The target is a 4Fe-4S ferredoxin-type domain-containing protein from unclassified Elusimicrobiota.

Target sequence: MTSEQLRMLAALMEIELEFLEECVRCGAVCLEEQPESGPELTPAQLARLRRLQRLCRSLDIDVFAGCIIVDLLDRMDELQSELQRRRGRDESSFGSAGAPPD

Starting nanobody, numbered sequentially along the chain: QVQLQESGGGLVQAGGSLRLSCAASGSIISDDPVGWYRQAPGKQRELVAAILSNGTTLYANSVKGRFTISRDNAANTVYLQMNSLKPEDTAVYYCNVLRYEDPDVLYNYWGQGTQVTVSS

Predicted structure:
């Protein structure tokens, strides 16, 4: 990602260049690992960026602290999903009264 | 729901001009930021021109002075006027519209692209 492309992307998204730069530095957005796609952001990355921006503004914290919070929230969601899969397997094994998947 | 239709691409000789159009339907895009990207085979997609919600325009250095982005709100269409075309401008050109519906909801609309080929 060239600095020109990063500046233009920040402008197009109507966000502060410094904020986007910090998000890249913190790893909240990875733009340099997409050689085929270039500087564009996926819808998931855009959503993550907007969530981070809102957290930083509402909590009056810097981007680094916001990145930590977002990473922890993502990890919690991942762990909750894993727990549900384990409960789903246990319930599927014992709960044959409903309509089983197969 | 915004649907985008690009047009205006084609084959042109070096030094020539083309005007690309990005016509939107389903919703008015007059307040939305719009970007024109291009992608040549084997290269990264790059943002070459943008028009912001406030009307401000931006250009990549490689096209500055040759390309002009503009908006016609009555036609719900964004244009890219490309002058003094070079073989290096050969690419598929894509229109991108960013739409913020709520504080945390962003829609990212793309057209299917239009091929521009500049012969030497």
């Amino acid at each position: 990602m060239t600095s020109e492309q990063l500046r233009m992307l920040a402008a197009l998204m109507e966000i502060e260049l410094e904020f986007l730069e910090e998000c890249v530095r913190c790893g909240a957005v990875c733009l340099e690992e997409q050689p085929e796609s270039g500087p564009e952001l996926t819808p998931a990355q855009l959503a993550r960026l907007r969530r981070l921006q809102r957290l930083c503004r509402s909590l009056d914290i810097d981007v680094f602290a916001g990145c930590i919070i977002v990473d922890l929230l993502d990890r919690m969601d991942e762990l909750q999903s894993e727990l549900q899969r384990r409960r789903g397997r246990d319930e599927s094994s014992f709960g044959s009264a409903g309509a089983p998947p197969d | 729901q915004v649907q985008l239709q690009e047009s205006g691409g084609g084959l042109v000789q070096a030094g020539g001009s083309l005007r690309l159009s990005c016509a939107a339907s389903g919703s008015i895009i007059s307040d939305d930021p719009v970007g024109w990207y291009r992608q040549a085979p084997g290269k990264q997609r790059e943002l070459v021109a943008a028009i912001l919600s406030n009307g401000t325009t931006l250009y990549a250095n490689s096209v500055k002075g040759r390309f002009t982005i503009s908006r016609d709100n009555a036609a719900n269409t964004v244009y890219l006027q490309m002058n003094s075309l070079k073989p290096e401008d050969t690419a598929v050109y894509y229109c991108n519209v960013l739409r913020y519906e709520d504080p945390d909801v962003l829609y990212n609309y793309w057209g299917q692209g239009t091929q521009v080929t500049v012969s030497s």

All structures and binding changes are computed rather than measured, reflecting how a structure prediction model rates each variant's interface.

The first mutant, Leu52Arg + Pro103Asp + Asn108Ser, is predicted to bind more tightly and becomes the parent sequence. In CDR2, Leu52 lay against the target's Ala11 and Leu12; arginine keeps the Ala11 contact and hydrogen-bonds to that residue's backbone, while the binder's Ala50 now meets Leu12. In CDR3, position 103 gives up a glancing contact with target Arg50, and position 108 leaves target Leu46. The new hydrogen bond may help, but the three substitutions cannot be separated.

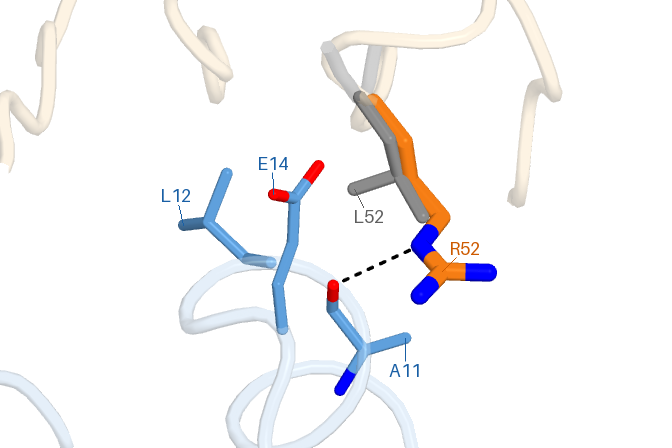
Leu52Arg beside target Ala11, Leu12 and Glu14, with the old side chain gray, the new one orange and target residues blue. The close-ups each come from a single predicted structure, whose polar contacts are dashed; the text goes by what most predictions agree on, which may be fewer bonds.

With Leu58Gln + Tyr100Phe + Asp103Pro, the modelled interaction gets weaker. Gln58 in CDR2 reaches target Met8 as well as Ala11, and Pro103 meets target Arg54. Phe100 in CDR3, however, loses both the tyrosine's packing against target Met13 and its hydrogen bond to that backbone, a plausible source of the decline.

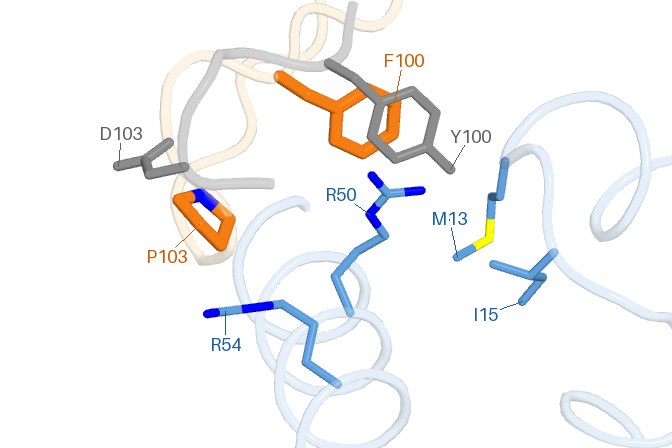
Tyr100Phe + Asp103Pro with target Met13, Ile15, Arg50 and Arg54.

Tyr100Phe alone also reduces predicted binding. The ring still rests against target Met13 and Arg50, but the hydrogen bond to the Met13 backbone is gone. This suggests that the hydroxyl matters, although framework contacts with the target loop from Pro35 to Glu40 also thin out.

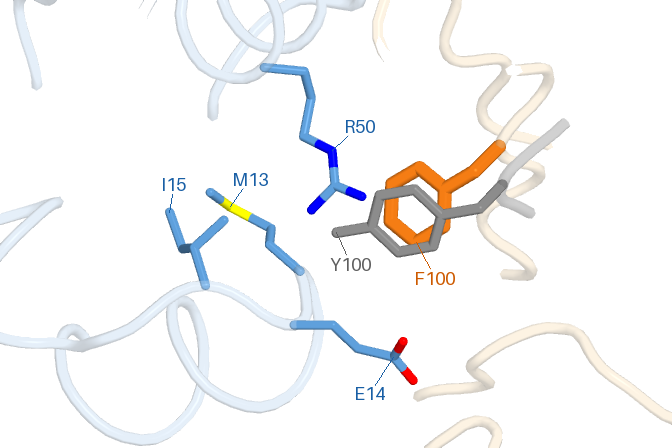
Tyr100Phe among target Met13, Glu14, Ile15 and Arg50.

Leu98Val leaves predicted binding essentially unchanged and is not kept. The shorter CDR3 side chain still touches target Leu12 and Met13, so either aliphatic residue seems able to cover this hydrophobic patch.

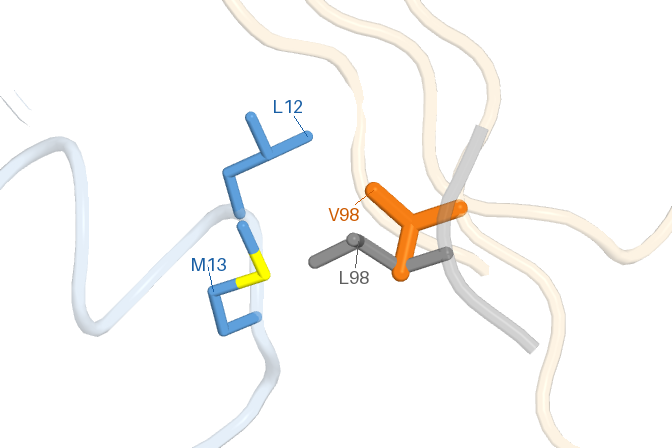
Leu98Val next to target Leu12 and Met13.

Val34Glu + Asp103Gly is far inferior by the score. The model cannot place this mutant reliably, so there are no new contacts to read. In the parent, Val34 in CDR1 only grazes target Leu12, and Asp103 has no consistent partner. Glutamate might disturb the nanobody's core, or glycine might loosen CDR3.

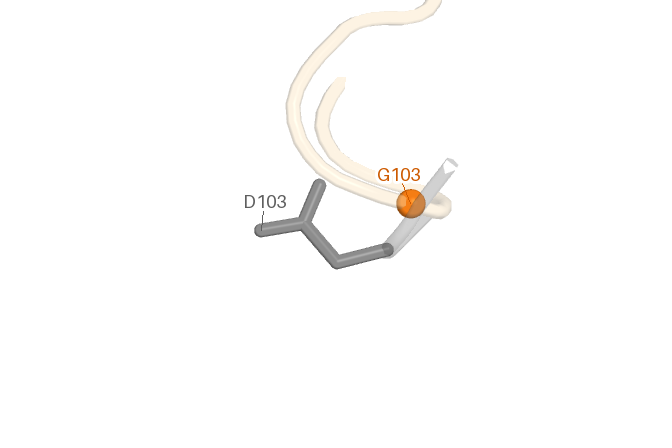
Asp103Gly, with the mutant superimposed on the parent's pose and no target residue near enough to draw.

Leu58Met makes little difference to the modelled interaction, and the parent stands. Methionine sits against target Ala11 just as leucine does, as expected of a conservative hydrophobic exchange.

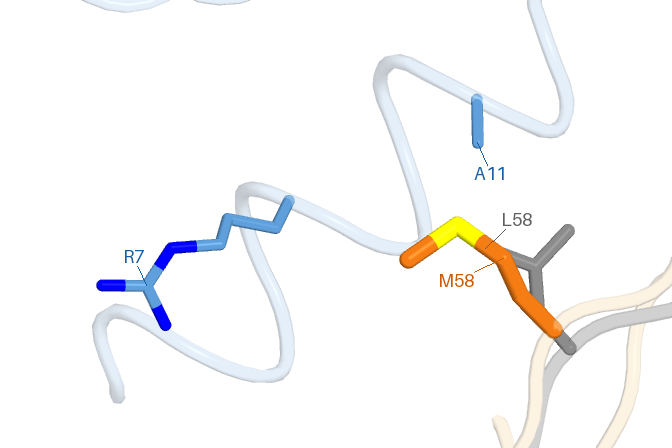
Leu58Met near target Arg7 and Ala11.

For Pro33Phe + Leu58Ala, predicted binding falls sharply, and no dependable pose emerges. The parent's Pro33, in CDR1, fits against target Leu12 and Glu14, while Leu58 covers target Ala11. Added bulk at the first site or lost bulk at the second could be responsible.

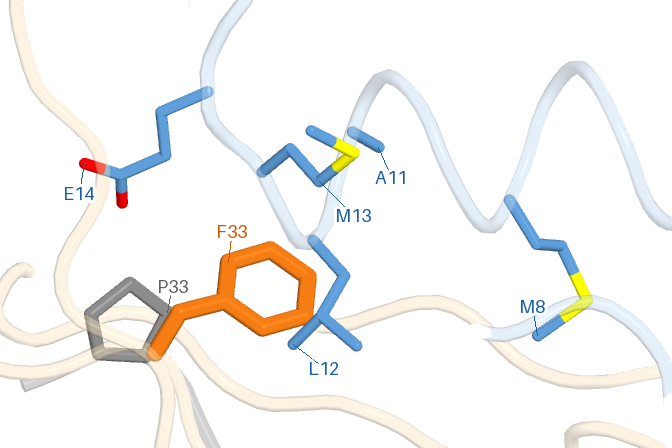
Pro33Phe overlaid on the parent's pose, with target Met8, Ala11, Leu12, Met13 and Glu14.

Pro33Lys + Arg52Asn + Leu58Trp is predicted to bind much more weakly. All three original residues contact the short target stretch from Ala11 to Glu14, so charge and shape change together over one small surface. With the mutant's placement uncertain, no single substitution can be blamed.

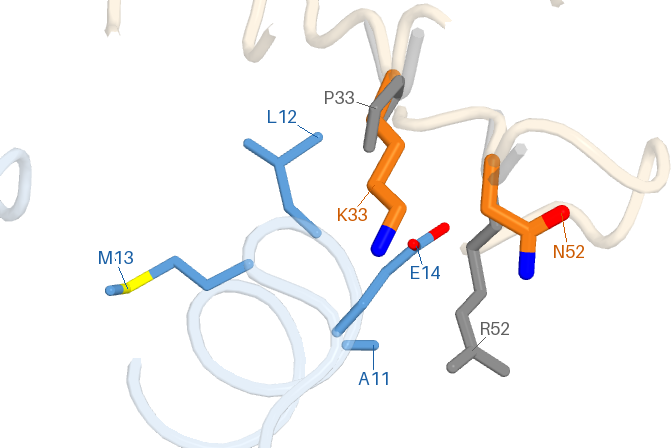
Pro33Lys + Arg52Asn overlaid on the parent's pose, beside target Ala11, Leu12, Met13 and Glu14.

Asp32Tyr + Arg52Leu greatly weakens the modelled interaction and leaves the binding mode unresolved. Leucine cannot supply arginine's side-chain hydrogen bond to target Ala11, yet the starting design docked with Leu52. Tyr32 in CDR1 may therefore contribute, even though the aspartate it replaces has no persistent target contact.

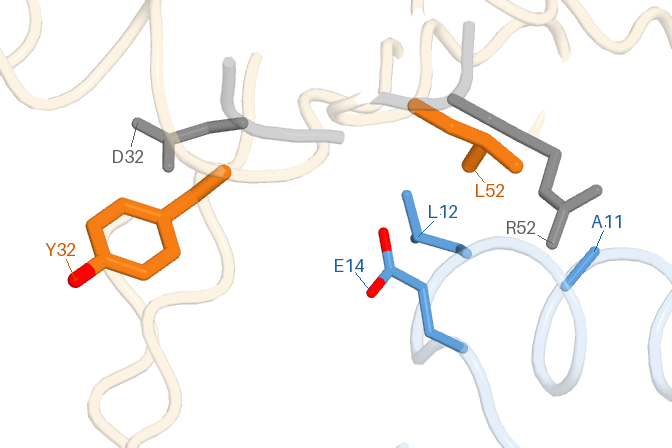
Asp32Tyr + Arg52Leu with target Ala11, Leu12 and Glu14.

With Gly35Leu + Arg52Lys, predicted binding is greatly reduced, again without a trustworthy pose. Gly35 in CDR1 lies just within reach of target Leu12, and there may be no room for a side chain. Lysine keeps the charge at 52 but may not reproduce arginine's hydrogen bond to target Ala11.

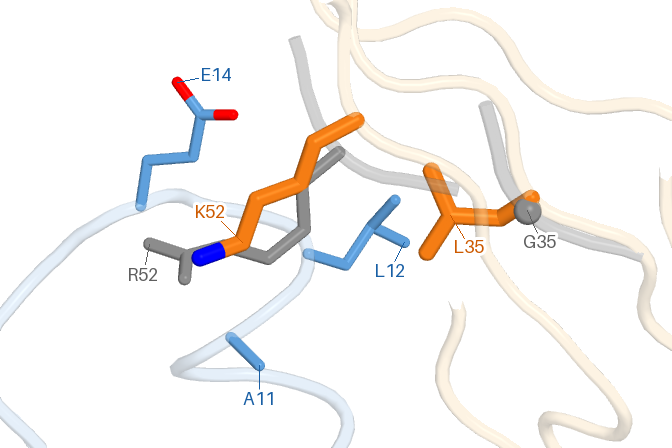
Gly35Leu + Arg52Lys superimposed on the parent's pose, near target Ala11, Leu12 and Glu14.

Leu98Val + Leu106Phe strengthens the modelled interaction, and both substitutions enter the parent sequence. Leu106 in CDR3 touched only target Leu46, whereas the phenyl ring spans Met13, Thr42, Pro43 and Leu46, bridging two segments of the target. Val98 retains target Leu12 and Met13, and framework Tyr37 gains a hydrogen bond to the backbone of target Pro39. Because Leu98Val alone was neutral, the broader packing of Phe106 is the likely cause.

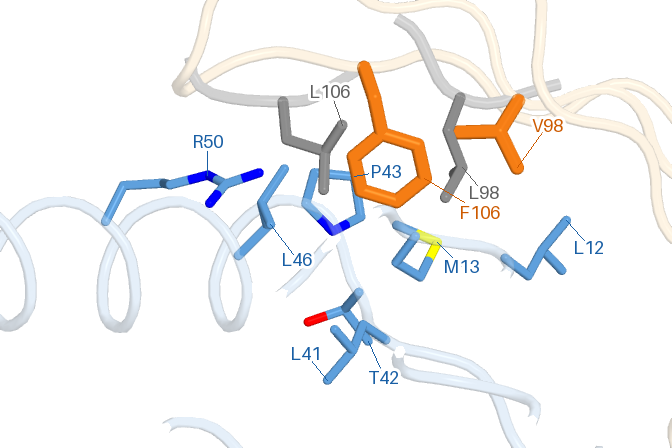
Leu98Val + Leu106Phe with target Leu12, Met13, Leu41, Thr42, Pro43, Leu46 and Arg50.

Asp103Pro comes out level by the score and is not adopted. In this parent, residue 103 hydrogen-bonds to target Arg50 through its backbone. Proline preserves that bond, so the carboxylate appears dispensable.

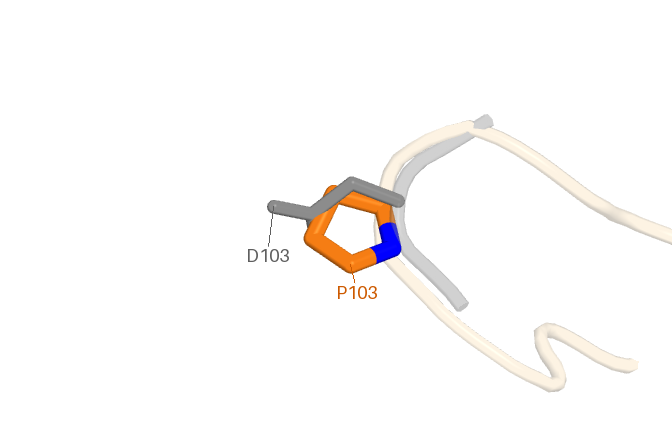
Asp103Pro, with no target residue close enough to show.

Leu58Gln improves predicted binding and is carried forward. Leucine contacted target Arg7, Met8 and Ala11; glutamine keeps the last two and shows no new hydrogen bond, so the contacts do not explain the gain. A polar amide may simply suit a partly exposed site. The same substitution appeared earlier in an inferior mutant, where Tyr100Phe may have masked its effect.

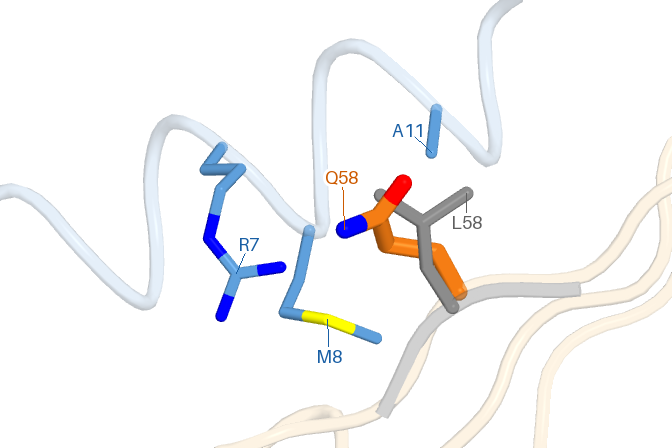
Leu58Gln alongside target Arg7, Met8 and Ala11.

After Tyr59Arg + Asp104Tyr, predicted binding is about the same, and neither is retained. Residue 59 in CDR2 bonds to target Arg7 through its backbone, which arginine also does. Tyr104 in CDR3 gives up the aspartate's salt bridge to target Arg54, but stays against Arg50 and adds Arg51, perhaps an even trade.

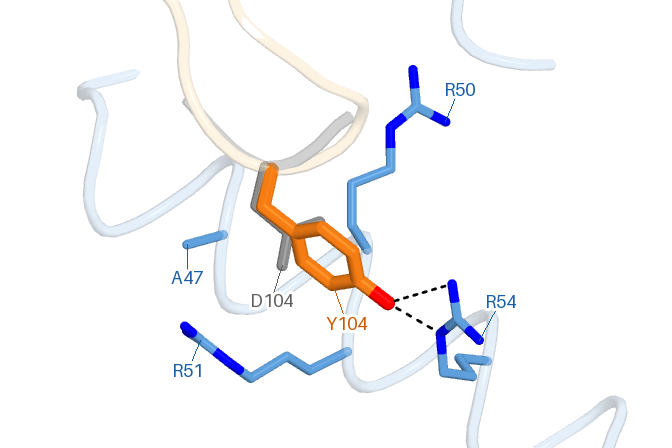
Asp104Tyr with target Ala47, Arg50, Arg51 and Arg54.

Pro33Phe on its own makes the modelled interaction far weaker, with no reliable docking. This substitution is thus sufficient to account for the earlier result with Leu58Ala. Proline's compact ring probably fits against target Leu12 and Glu14 where a phenyl group cannot, and it may also hold CDR1 in shape.

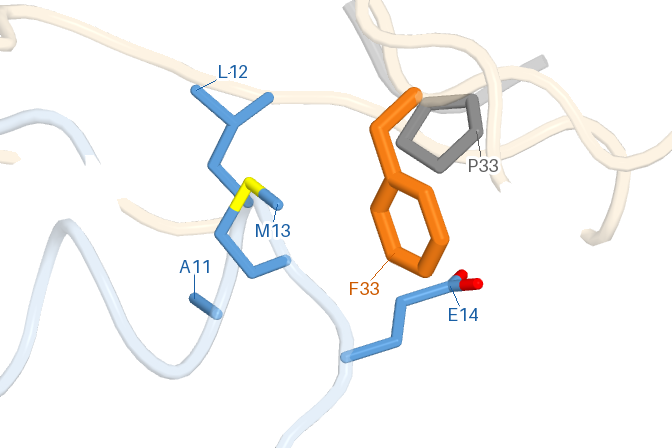
Pro33Phe laid onto the parent's pose, beside target Ala11, Leu12, Met13 and Glu14.

Ser53Thr + Asn96Asp + Phe106Trp is much inferior by the score. Thr53 in CDR2 preserves serine's hydrogen bonding to target Glu14, and residue 96 in CDR3 still only brushes target Leu12, though now with a charge. Trp106 keeps target Leu46 but loses Met13, Thr42 and Pro43. An oversized indole is the most visible explanation, but partly burying Asp96 could also be costly.

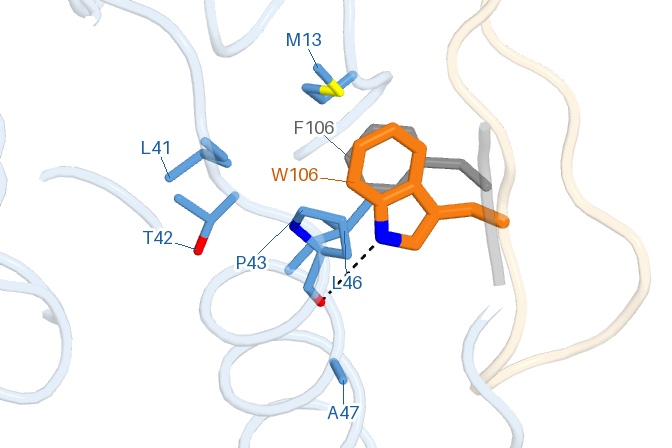
Phe106Trp among target Met13, Leu41, Thr42, Pro43, Leu46 and Ala47.

Tyr100Leu + Phe106Arg reduces predicted binding severely. Leu100 makes no lasting contact where tyrosine engaged target Met13 and Leu46. Arg106 takes over the hydrogen bond to the Met13 backbone and still touches Leu46, but it loses the phenyl ring's other packing and brings a positive charge near target Arg50. The replacement bond apparently cannot offset those costs.

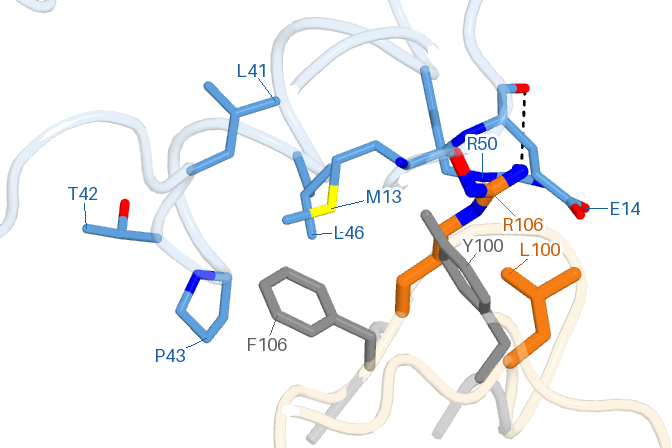
Tyr100Leu + Phe106Arg with target Met13, Glu14, Leu41, Thr42, Pro43, Leu46 and Arg50.

Tyr59Gly has no appreciable effect on predicted binding, so the parent is unchanged. Glycine only skims target Met8, and the backbone hydrogen bond to target Arg7 disappears, as does a bond from framework Asn61 to target Glu4. This edge of the interface seems to bear little load.

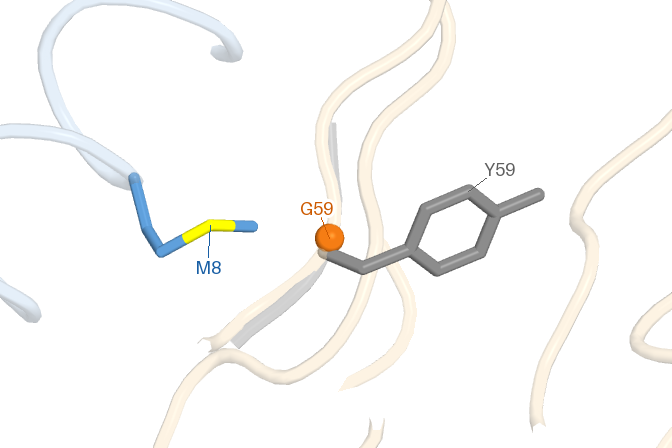
Tyr59Gly near target Met8.

Asp103Pro, now in the Gln58 background, again leaves the modelled interaction about where it was and is not kept. Its backbone bond to target Arg50 persists, consistent with a side chain that contributes little.

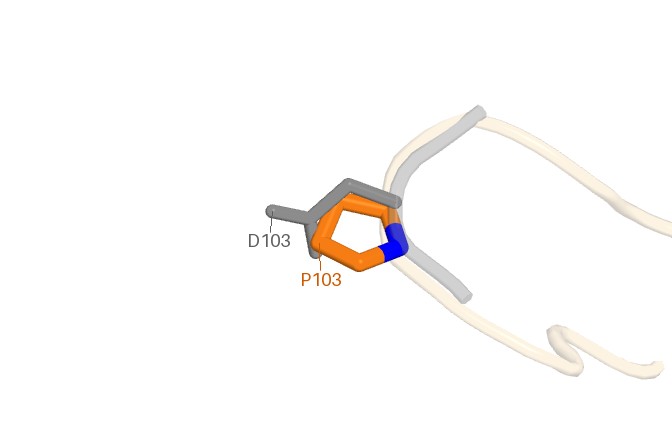
Asp103Pro, with no target residue within drawing range.

The best design is therefore Leu52Arg + Leu58Gln + Leu98Val + Pro103Asp + Leu106Phe + Asn108Ser. It is predicted to bind much more tightly than the starting nanobody, with moderate confidence in the modelled interface.

Final sequence: QVQLQESGGGLVQAGGSLRLSCAASGSIISDDPVGWYRQAPGKQRELVAAIRSNGTTQYANSVKGRFTISRDNAANTVYLQMNSLKPEDTAVYYCNVVRYEDDDVFYSYWGQGTQVTVSS

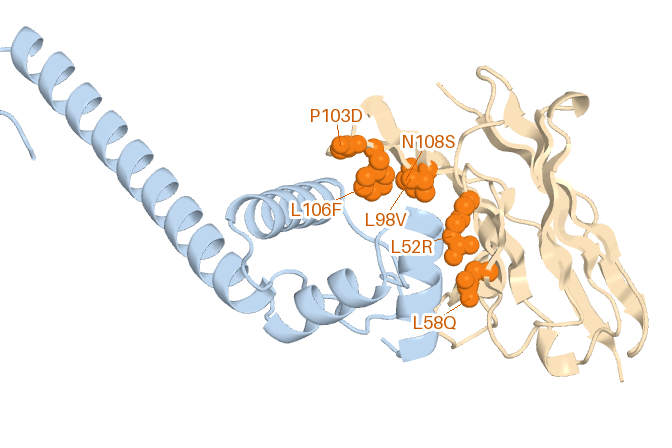
The final complex, with the target pale blue, the binder pale orange and side chains that differ from the start as orange spheres.

For this target, the predictions favor a binder that covers the hydrophobic helical patch of Met8, Ala11, Leu12 and Met13 and reaches across to Leu46. On the nanobody, that means a compact proline at 33, nonpolar packing from Tyr37, Leu47 and Ala50, and valine or leucine at 98. Phenylalanine appears the best fit tried at 106, while 100 prefers tyrosine, whose hydroxyl can bond to the target's Met13 backbone. Around this core, Ser53 hydrogen-bonds to target Glu14, glutamine is preferred at 58, and arginine accompanies the best designs at 52, although its contribution is never isolated.

Binder positions 59, 103 and 104 tolerate the changes tried, apart from an unresolved glycine at 103. The predictions argue most directly against a bulky ring at 33 and loss of the hydroxyl at 100. On the less certain evidence of combined substitutions, they also discourage tryptophan or a positive charge at 106, added bulk at 32 or 35, and acidic residues at 34 or 96, close to the target's Leu12.